# Designing a minibinder for a bacterial DUF86 domain-containing protein

Target sequence: MSKNYTKQDSIILNLQRACEACIDLAMHIVAEQKFGLPQHSRDAFSLLEEHGVISSAVSKKMKAMVGFRNIAVHDYQQLNLGILQAIVEHHLDDFKQFTKAILDYAKKNS

Starting binder sequence: MSRRQHQLLEMMDLIGEVLRNPGDEDLKDIFLDTFSWGPMGHMEEGRREIERARRDPRALREFAERKYASLAREYERLR

Backbone model:
């Protein structure tokens, strides 16, 4: 059984992919709009906030998510499935709020 | 430098700033919200620990130092 993925591993991987997608999107817009040169992933969200692309509330949620991404690789192997599902369910709206703000910005600036 | 090394450095830099600027409420919130967003925020014991760190500067320092040490050990293994 050299490859035995648990449900926990699958949820963690998908959560990581969602986090990376949001970070990549933020970085893309910062580069395309020339808002600055972020030193860290969380700086991309600060630049979006400064330029009115996302609200302060959305920015805080995304920065917290970046922190989670930066920690998560080694610290959550022991989490039970229920906690992982709660994280996803509770924070799905954070990702939706971010993507909505990006789509609204793109429509206004197209 | 590897992608994981960059992630660890980003978090270690934030914790370092928190430890150097214990009165900066914005830095404290950015740091602690990391854990509220993750698994600790969904566990009763974790929520209590985060709240204690949010209101008590000594608890914040101890929490930040433990997290920094853990990340630094991982970083050293990757060098």
């Amino acid at each position: 059984m050299s490859k035995n993925y648990t449900k926990q591993d699958s949820i963690i991987l998908n959560l990581q992919r969602a986090c990376e997608a949001c970070i990549d999107l933020a970085m893309h817009i910062v580069a395309e709009q020339k808002f600055g040169l972020p030193q860290h992933s969380r700086d991309a969200f600060s630049l979006l906030e400064e330029h009115g692309v996302i609200s302060s509330a959305v920015s805080k949620k995304m920065k917290a998510m970046v922190g989670f991404r930066n920690i998560a690789v080694h610290d959550y192997q022991q989490l039970n499935l229920g906690i992982l599902q709660a994280i996803v369910e509770h924070h799905l709206d954070d990702f939706k709020q971010f993507t909505k703000a990006i789509l609204d910005y793109a429509k206004k600036n197209s | 430098m590897s992608r994981r090394q960059h992630q660890l450095l980003e978090m270690m830099d934030l914790i370092g700033e928190v430890l150097r600027n214990p009165g900066d409420e914005d830095l404290k919130d950015i740091f602690l919200d990391t854990f509220s967003w993750g698994p600790m925020g969904h566990m009763e014991e974790g929520r209590r620990e985060i709240e204690r760190a949010r209101r008590d500067p000594r608890a914040l320092r101890e929490f930040a130092e433990r997290k920094y040490a853990s990340l630094a050990r991982e970083y050293e293994r990757l060098r």

Every structure and binding outcome here is a computed prediction, not a laboratory measurement.

## Helix 2 and the target's K60

We begin with D33F, at a binder aspartate in helix 2 that only grazes the target's A64. Predicted binding is sharply reduced, so the starting design remains our incumbent, the best so far. The phenylalanine rests against target K60, and binder W37 loses a hydrogen bond to target D94, but the contacts do not clearly explain so large a drop.

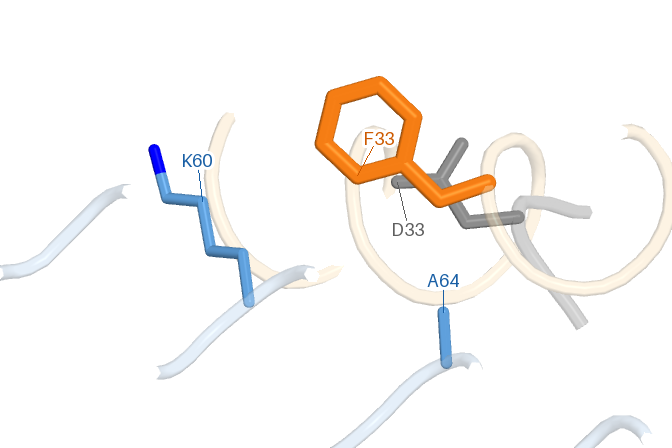
D33F beside target K60 and A64, with the old side chain in gray, the new one in orange and target residues in blue. In every panel, a dashed line is a polar contact in that particular model; the text follows the consensus of the predictions, so the two can differ.

## Along helix 1

L14R replaces a helix 1 leucine that lies against the target's R42. We expect a much weaker binder. The arginine keeps that contact, but probably suffers from putting a positive charge beside another, where leucine offers a neutral surface.

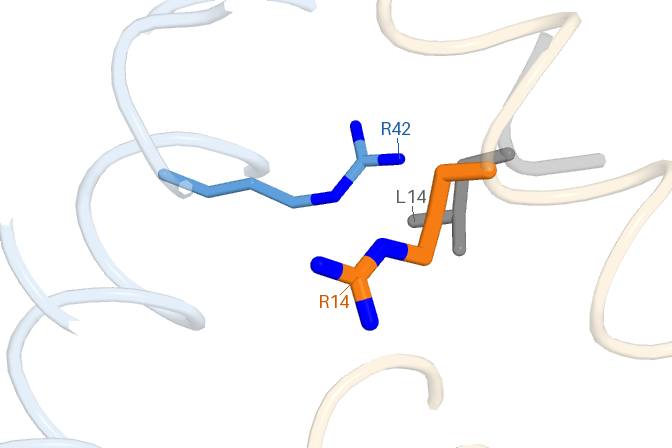
L14R next to target R42.

Now combine R3K, E10S, L14E and E74D. Binder R3 forms a salt bridge with target E20, E10 engages target H40, S41 and R42, L14 meets that same arginine, and E74 brushes target H74. Predicted binding falls steeply. K3 keeps its bridge and E14 gains one to target R42, but S10 hardly reaches the target, and D74 sits near the like-charged target D75. Losing E10's hydrogen bonds may matter, though we cannot separate the mutations.

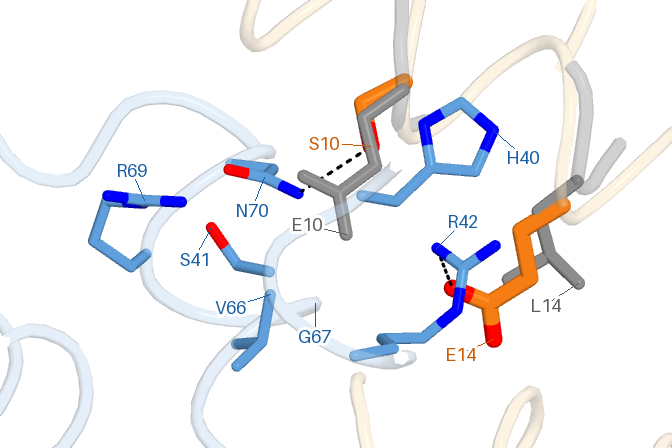
E10S and L14E, with target H40, S41, R42 and N70.

R4K changes an arginine that hydrogen-bonds to the backbone of target N70 and leans on V73. Predicted binding is unchanged, and we keep the incumbent. Lysine merely skims target A72 and H74, suggesting that the arginine's contacts are dispensable.

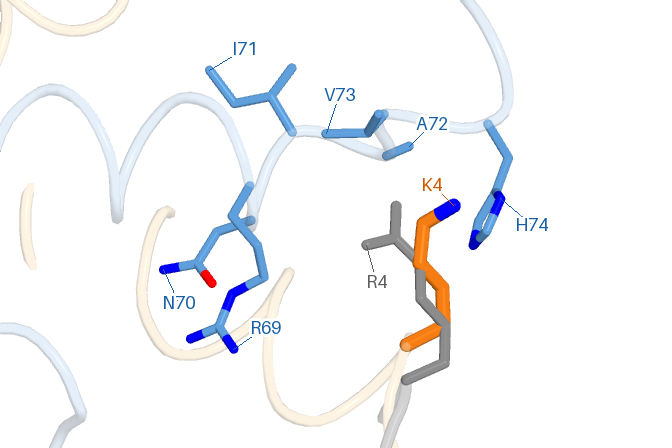
R4K along the target stretch from R69 to H74.

## The helices facing R42 and K63 to N70

In helix 2, T34S takes a methyl group off a threonine that sits against target G67. Predicted binding is improved, and this variant becomes the incumbent. Serine still meets G67, which binder M11 now touches too, while binder E10 and D29 gain salt bridges to target R69 and K60, respectively. Perhaps the smaller side chain lets the helices settle better. Binder W37 again loses its bond to target D94, so that bond looks optional.

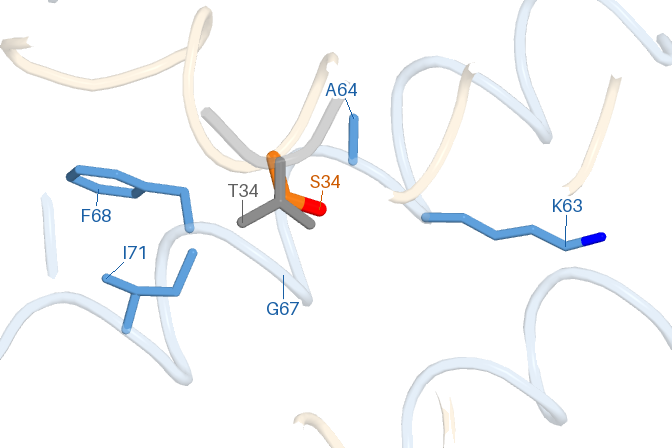
T34S near target A64, G67 and F68.

I30A shortens an isoleucine in contact with target K63. The prediction hardly moves, and the incumbent stays. Alanine has no lasting contact, but gains elsewhere, including a hydrogen bond from binder D13 to target H40, may compensate.

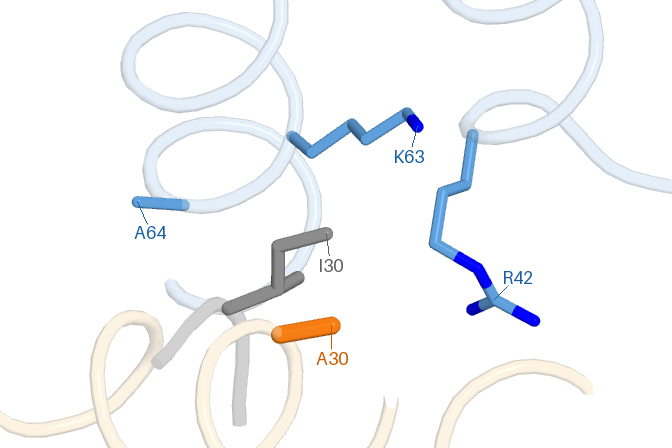
I30A with target R42, K63 and A64.

Next come Q7E, L8I, E17R and I30Q together. Binder Q7 lies against target R69 and N70, L8 grazes N70, E17 pairs with target R42, and I30 meets target K63. Predicted binding is about the same, so none is kept. E7 gains a salt bridge to target R69, whereas R17 brings like charge to R42, and I8 and Q30 touch little or nothing. Gains and losses may cancel.

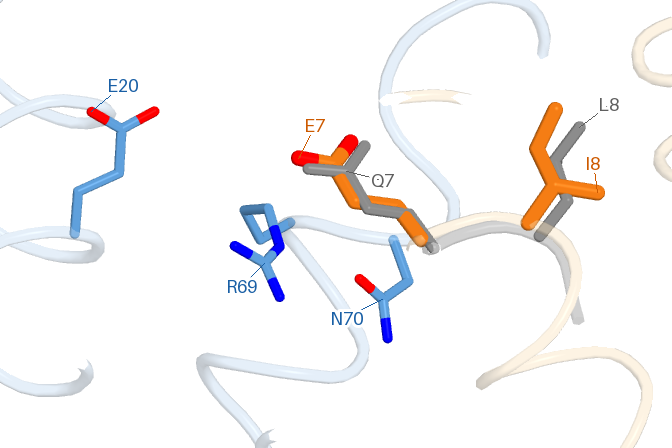
Q7E and L8I near target E20, R69 and N70.

L14K puts lysine in place of the leucine against target R42. This is predicted to impair binding severely. Lysine still touches R42, as arginine does in L14R, and the likely lesson is the same: a positive side chain is a poor substitute for leucine here.

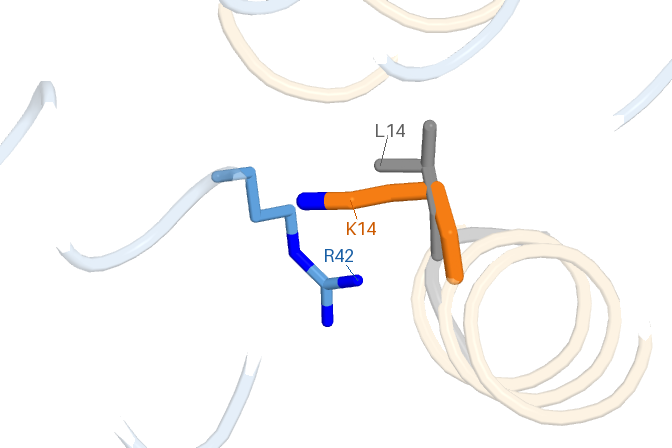
L14K next to target R42.

## The hydrophobic pocket and the binder's loop

Consider R4S, E10H, I30Q and W37T. Binder R4 and E10 hydrogen-bond to the target's backbone, I30 touches target K63, and W37 fills a pocket lined by target L15, A64, M65, F68, I87, H91 and F95. Predicted binding is greatly reduced. The binder cannot be placed reliably, so we have no new contacts to read. Threonine is probably too small for that pocket, but the other mutations may share the blame.

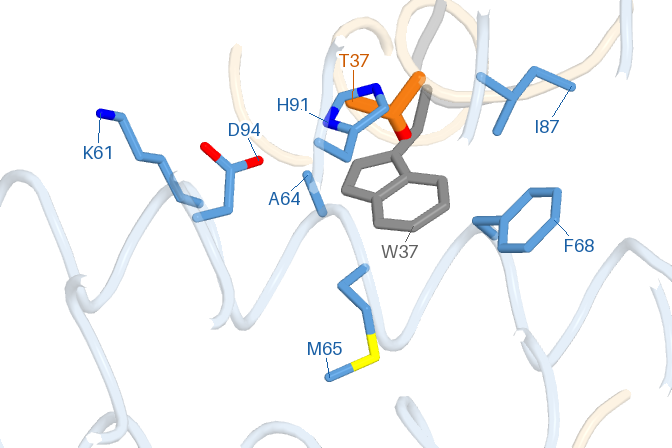
W37T, overlaid on the earlier design's pose, among target M65, F68, I87 and H91.

Another variant carries I30Y, M40R, H42R and M43S. I30 meets target K63; in the binder's loop, M40 has no regular partner, H42 touches target A86, I87 and H90, and M43 touches target I83. It is expected to be a far weaker binder. It docks differently, with Y30 against target A64, M65, F68 and H91 and hydrogen-bonded to D94, and the binder's new R42 against target Q78. Tyrosine may be competing for the tryptophan's pocket.

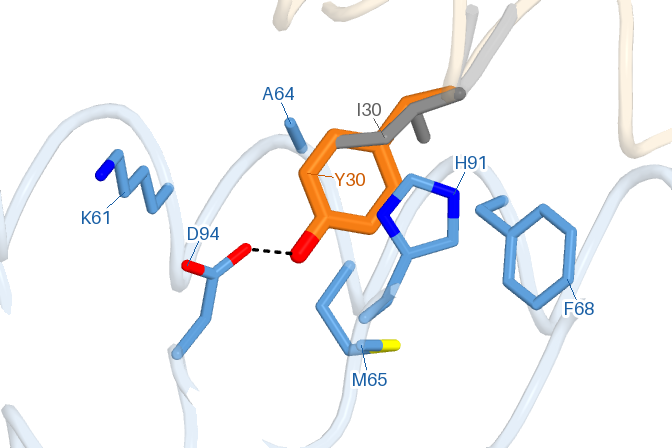
I30Y, with the old binder overlaid on the new pose, near target M65, F68, H91 and D94.

Now take Q5M, F35Y, P39A and M43S. Binder Q5 has no stable contact, F35 rests on target I71, P39 on target Y76, L79 and I87, and M43 on target I83. Predicted binding is improved, and all four join T34S in the incumbent. Y35 stays on I71, A39 just brushes L79, and M5 and S43 have no lasting partner. Binder E10 and D13 gain hydrogen bonds around target H40 to R42, while W37 loses those to target H91. Smaller loop residues may let helix 1 seat better, but no single mutation can take the credit.

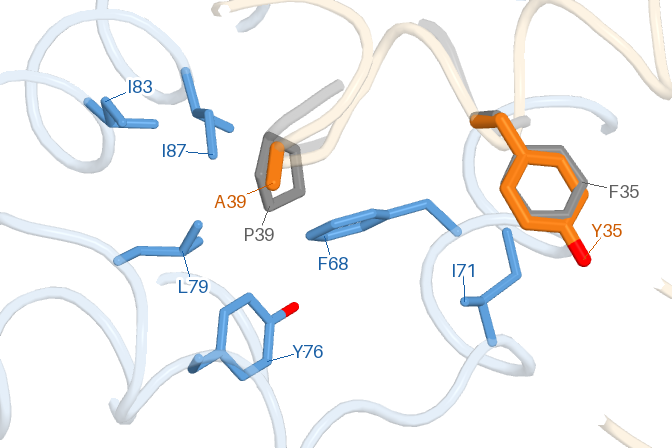
P39A and F35Y with target I71, Y76, L79 and I87.

## The polar contacts of helix 1

E10Q neutralizes a glutamate that hydrogen-bonds to target S41 and R42 and pairs with R69. Predicted binding holds level, and we keep E10. Glutamine gives up the salt bridge but retains much of the hydrogen bonding, which suggests that reach and polarity matter more than charge.

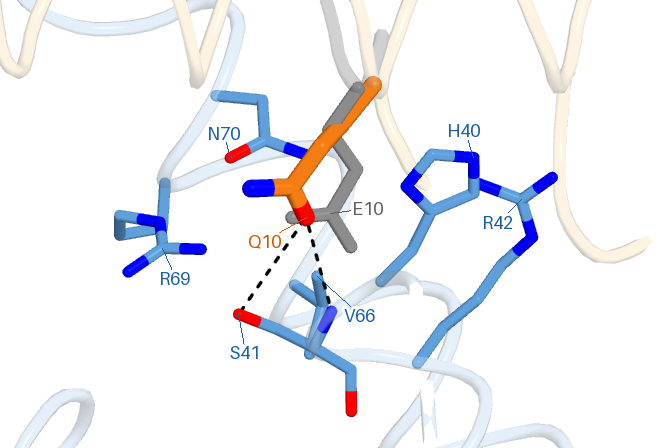
E10Q among target H40, S41, R42 and R69.

We turn to R4Y, Q7R, L8E and I30L. Binder R4 bonds to the backbone of target N70 and I71, Q7 lies on target R69 and N70, L8 skims N70, and I30 touches target K60 and K63. The set is predicted to impair binding. R7 gains a salt bridge to target E20 and a bond to R69's backbone, but sits near R69's positive charge. E8 bonds to target H74, Y4 loses contact, and L30 keeps only K63. Repulsion and lost packing may outweigh the new bonds.

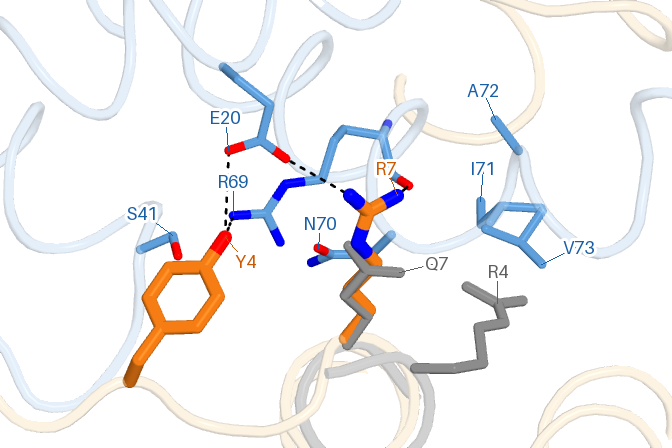
Q7R and R4Y with target E20, R69, N70 and I71.

E17Q alters a glutamate that forms a salt bridge with target R42. Predicted binding is essentially unchanged, and the incumbent stands. Glutamine makes only glancing contact with R42, so this bridge seems to add little.

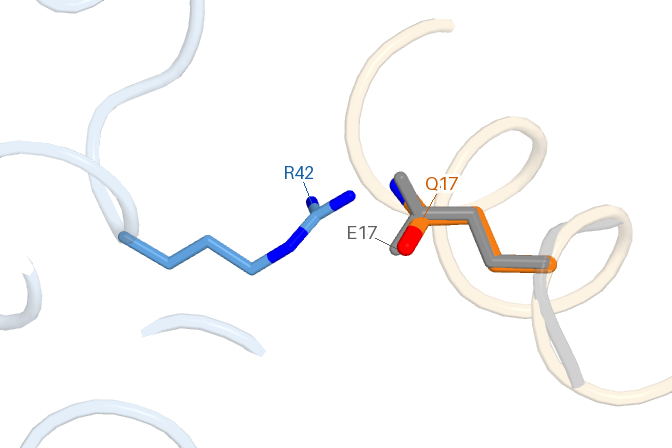
E17Q beside target R42.

## Across both helices, from K60 to H74

Here we have R3F, M11L, E17L and Y35H. Binder R3 and E17 pair with target E20 and R42, respectively, M11 covers target G67, N70 and I71, and Y35 also meets I71. We expect much weaker binding. No dependable placement emerges; removing salt bridges while disturbing the packing around I71 is one plausible cause.

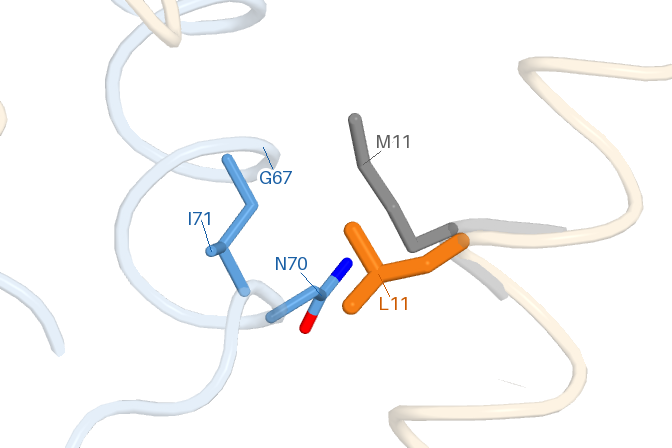
M11L, overlaid on the earlier design's pose, with target G67, N70 and I71.

The next variant combines L14F, D26A, I30L and S34G. Binder L14 touches target R42, D26 pairs with target K60, I30 meets K60 and K63, and S34 lies on target G67 and bonds to A64's backbone. Predicted binding drops heavily. Again the complex is too uncertain to inspect. Glycine may loosen helix 2, and phenylalanine may fit less well than leucine.

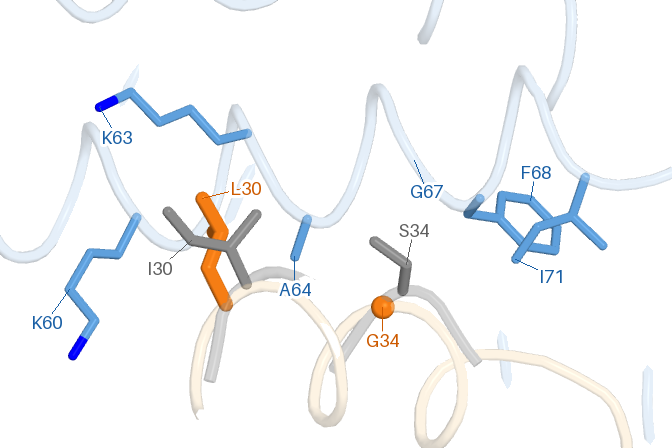
I30L and S34G, overlaid on the earlier design's pose, with target K60, K63, A64 and G67.

With R3H, R4K, I30G and S34A, we change the binder's partners for target E20, the N70 and I71 backbone, K60 and K63, and A64 and G67, in that order. Predicted binding is reduced. H3 and G30 lose steady contact, K4 rests on target V73, and A34 keeps G67 without the hydrogen bond to A64. These losses probably add up, perhaps with a cost for glycine in a helix.

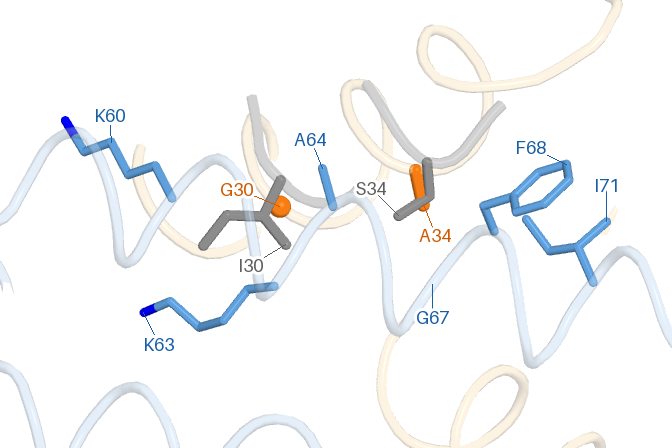
S34A and I30G near target K60, K63, A64 and G67.

L8N replaces a leucine that scarcely reaches target N70. Predicted binding is unchanged, so we keep leucine. Asparagine adds a hydrogen bond to target H74, possibly worth no more than the bonds to water it replaces.

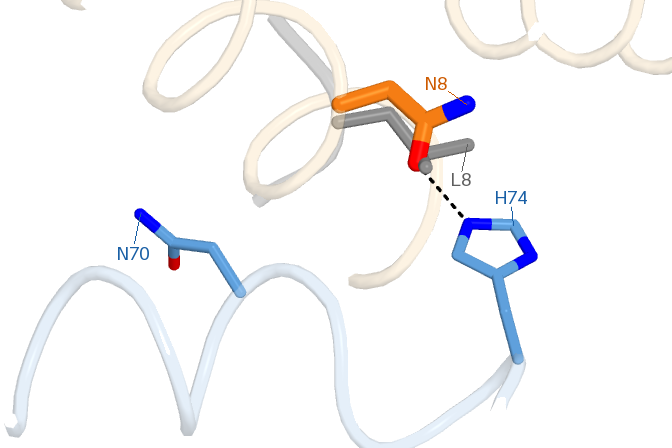
L8N with target N70 and H74.

## The whole interface

The best design carries Q5M, T34S, F35Y, P39A and M43S, and is expected to be a far stronger binder than the start.

Final sequence: MSRRMHQLLEMMDLIGEVLRNPGDEDLKDIFLDSYSWGAMGHSEEGRREIERARRDPRALREFAERKYASLAREYERLR

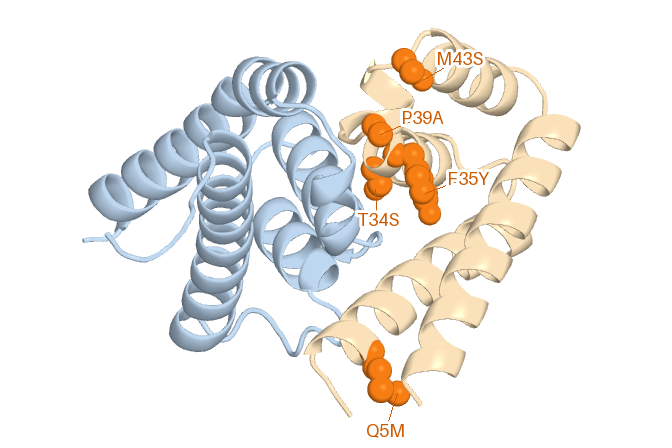
The final complex, with the target in pale blue, the binder in pale orange and side chains that differ from the start as orange spheres.

So what does this target want? On helix 2, the predictions favor a large aromatic, W37, in the pocket around target M65, F68, I87 and F95, although we never change it alone. They favor a small serine at binder position 34 against target G67, and the best design covers target I71 with M11 and an aromatic at 35. Small residues are acceptable at loop positions 39 and 43.

On helix 1, they favor glutamate or glutamine at position 10, hydrogen-bonding to target S41 and R42, and neutral leucine at 14 against R42. The best design also offers acidic residues to target R42 and K60, and R3 to target E20. Binder positions 4, 8, 17 and 30 each tolerate the single mutation we see there.

The predictions argue against positive charge at binder position 14 and phenylalanine at 33. Less certainly, since these come with other mutations, they disfavor shrinking W37 or E10, tyrosine at 30, and glycine within helix 2.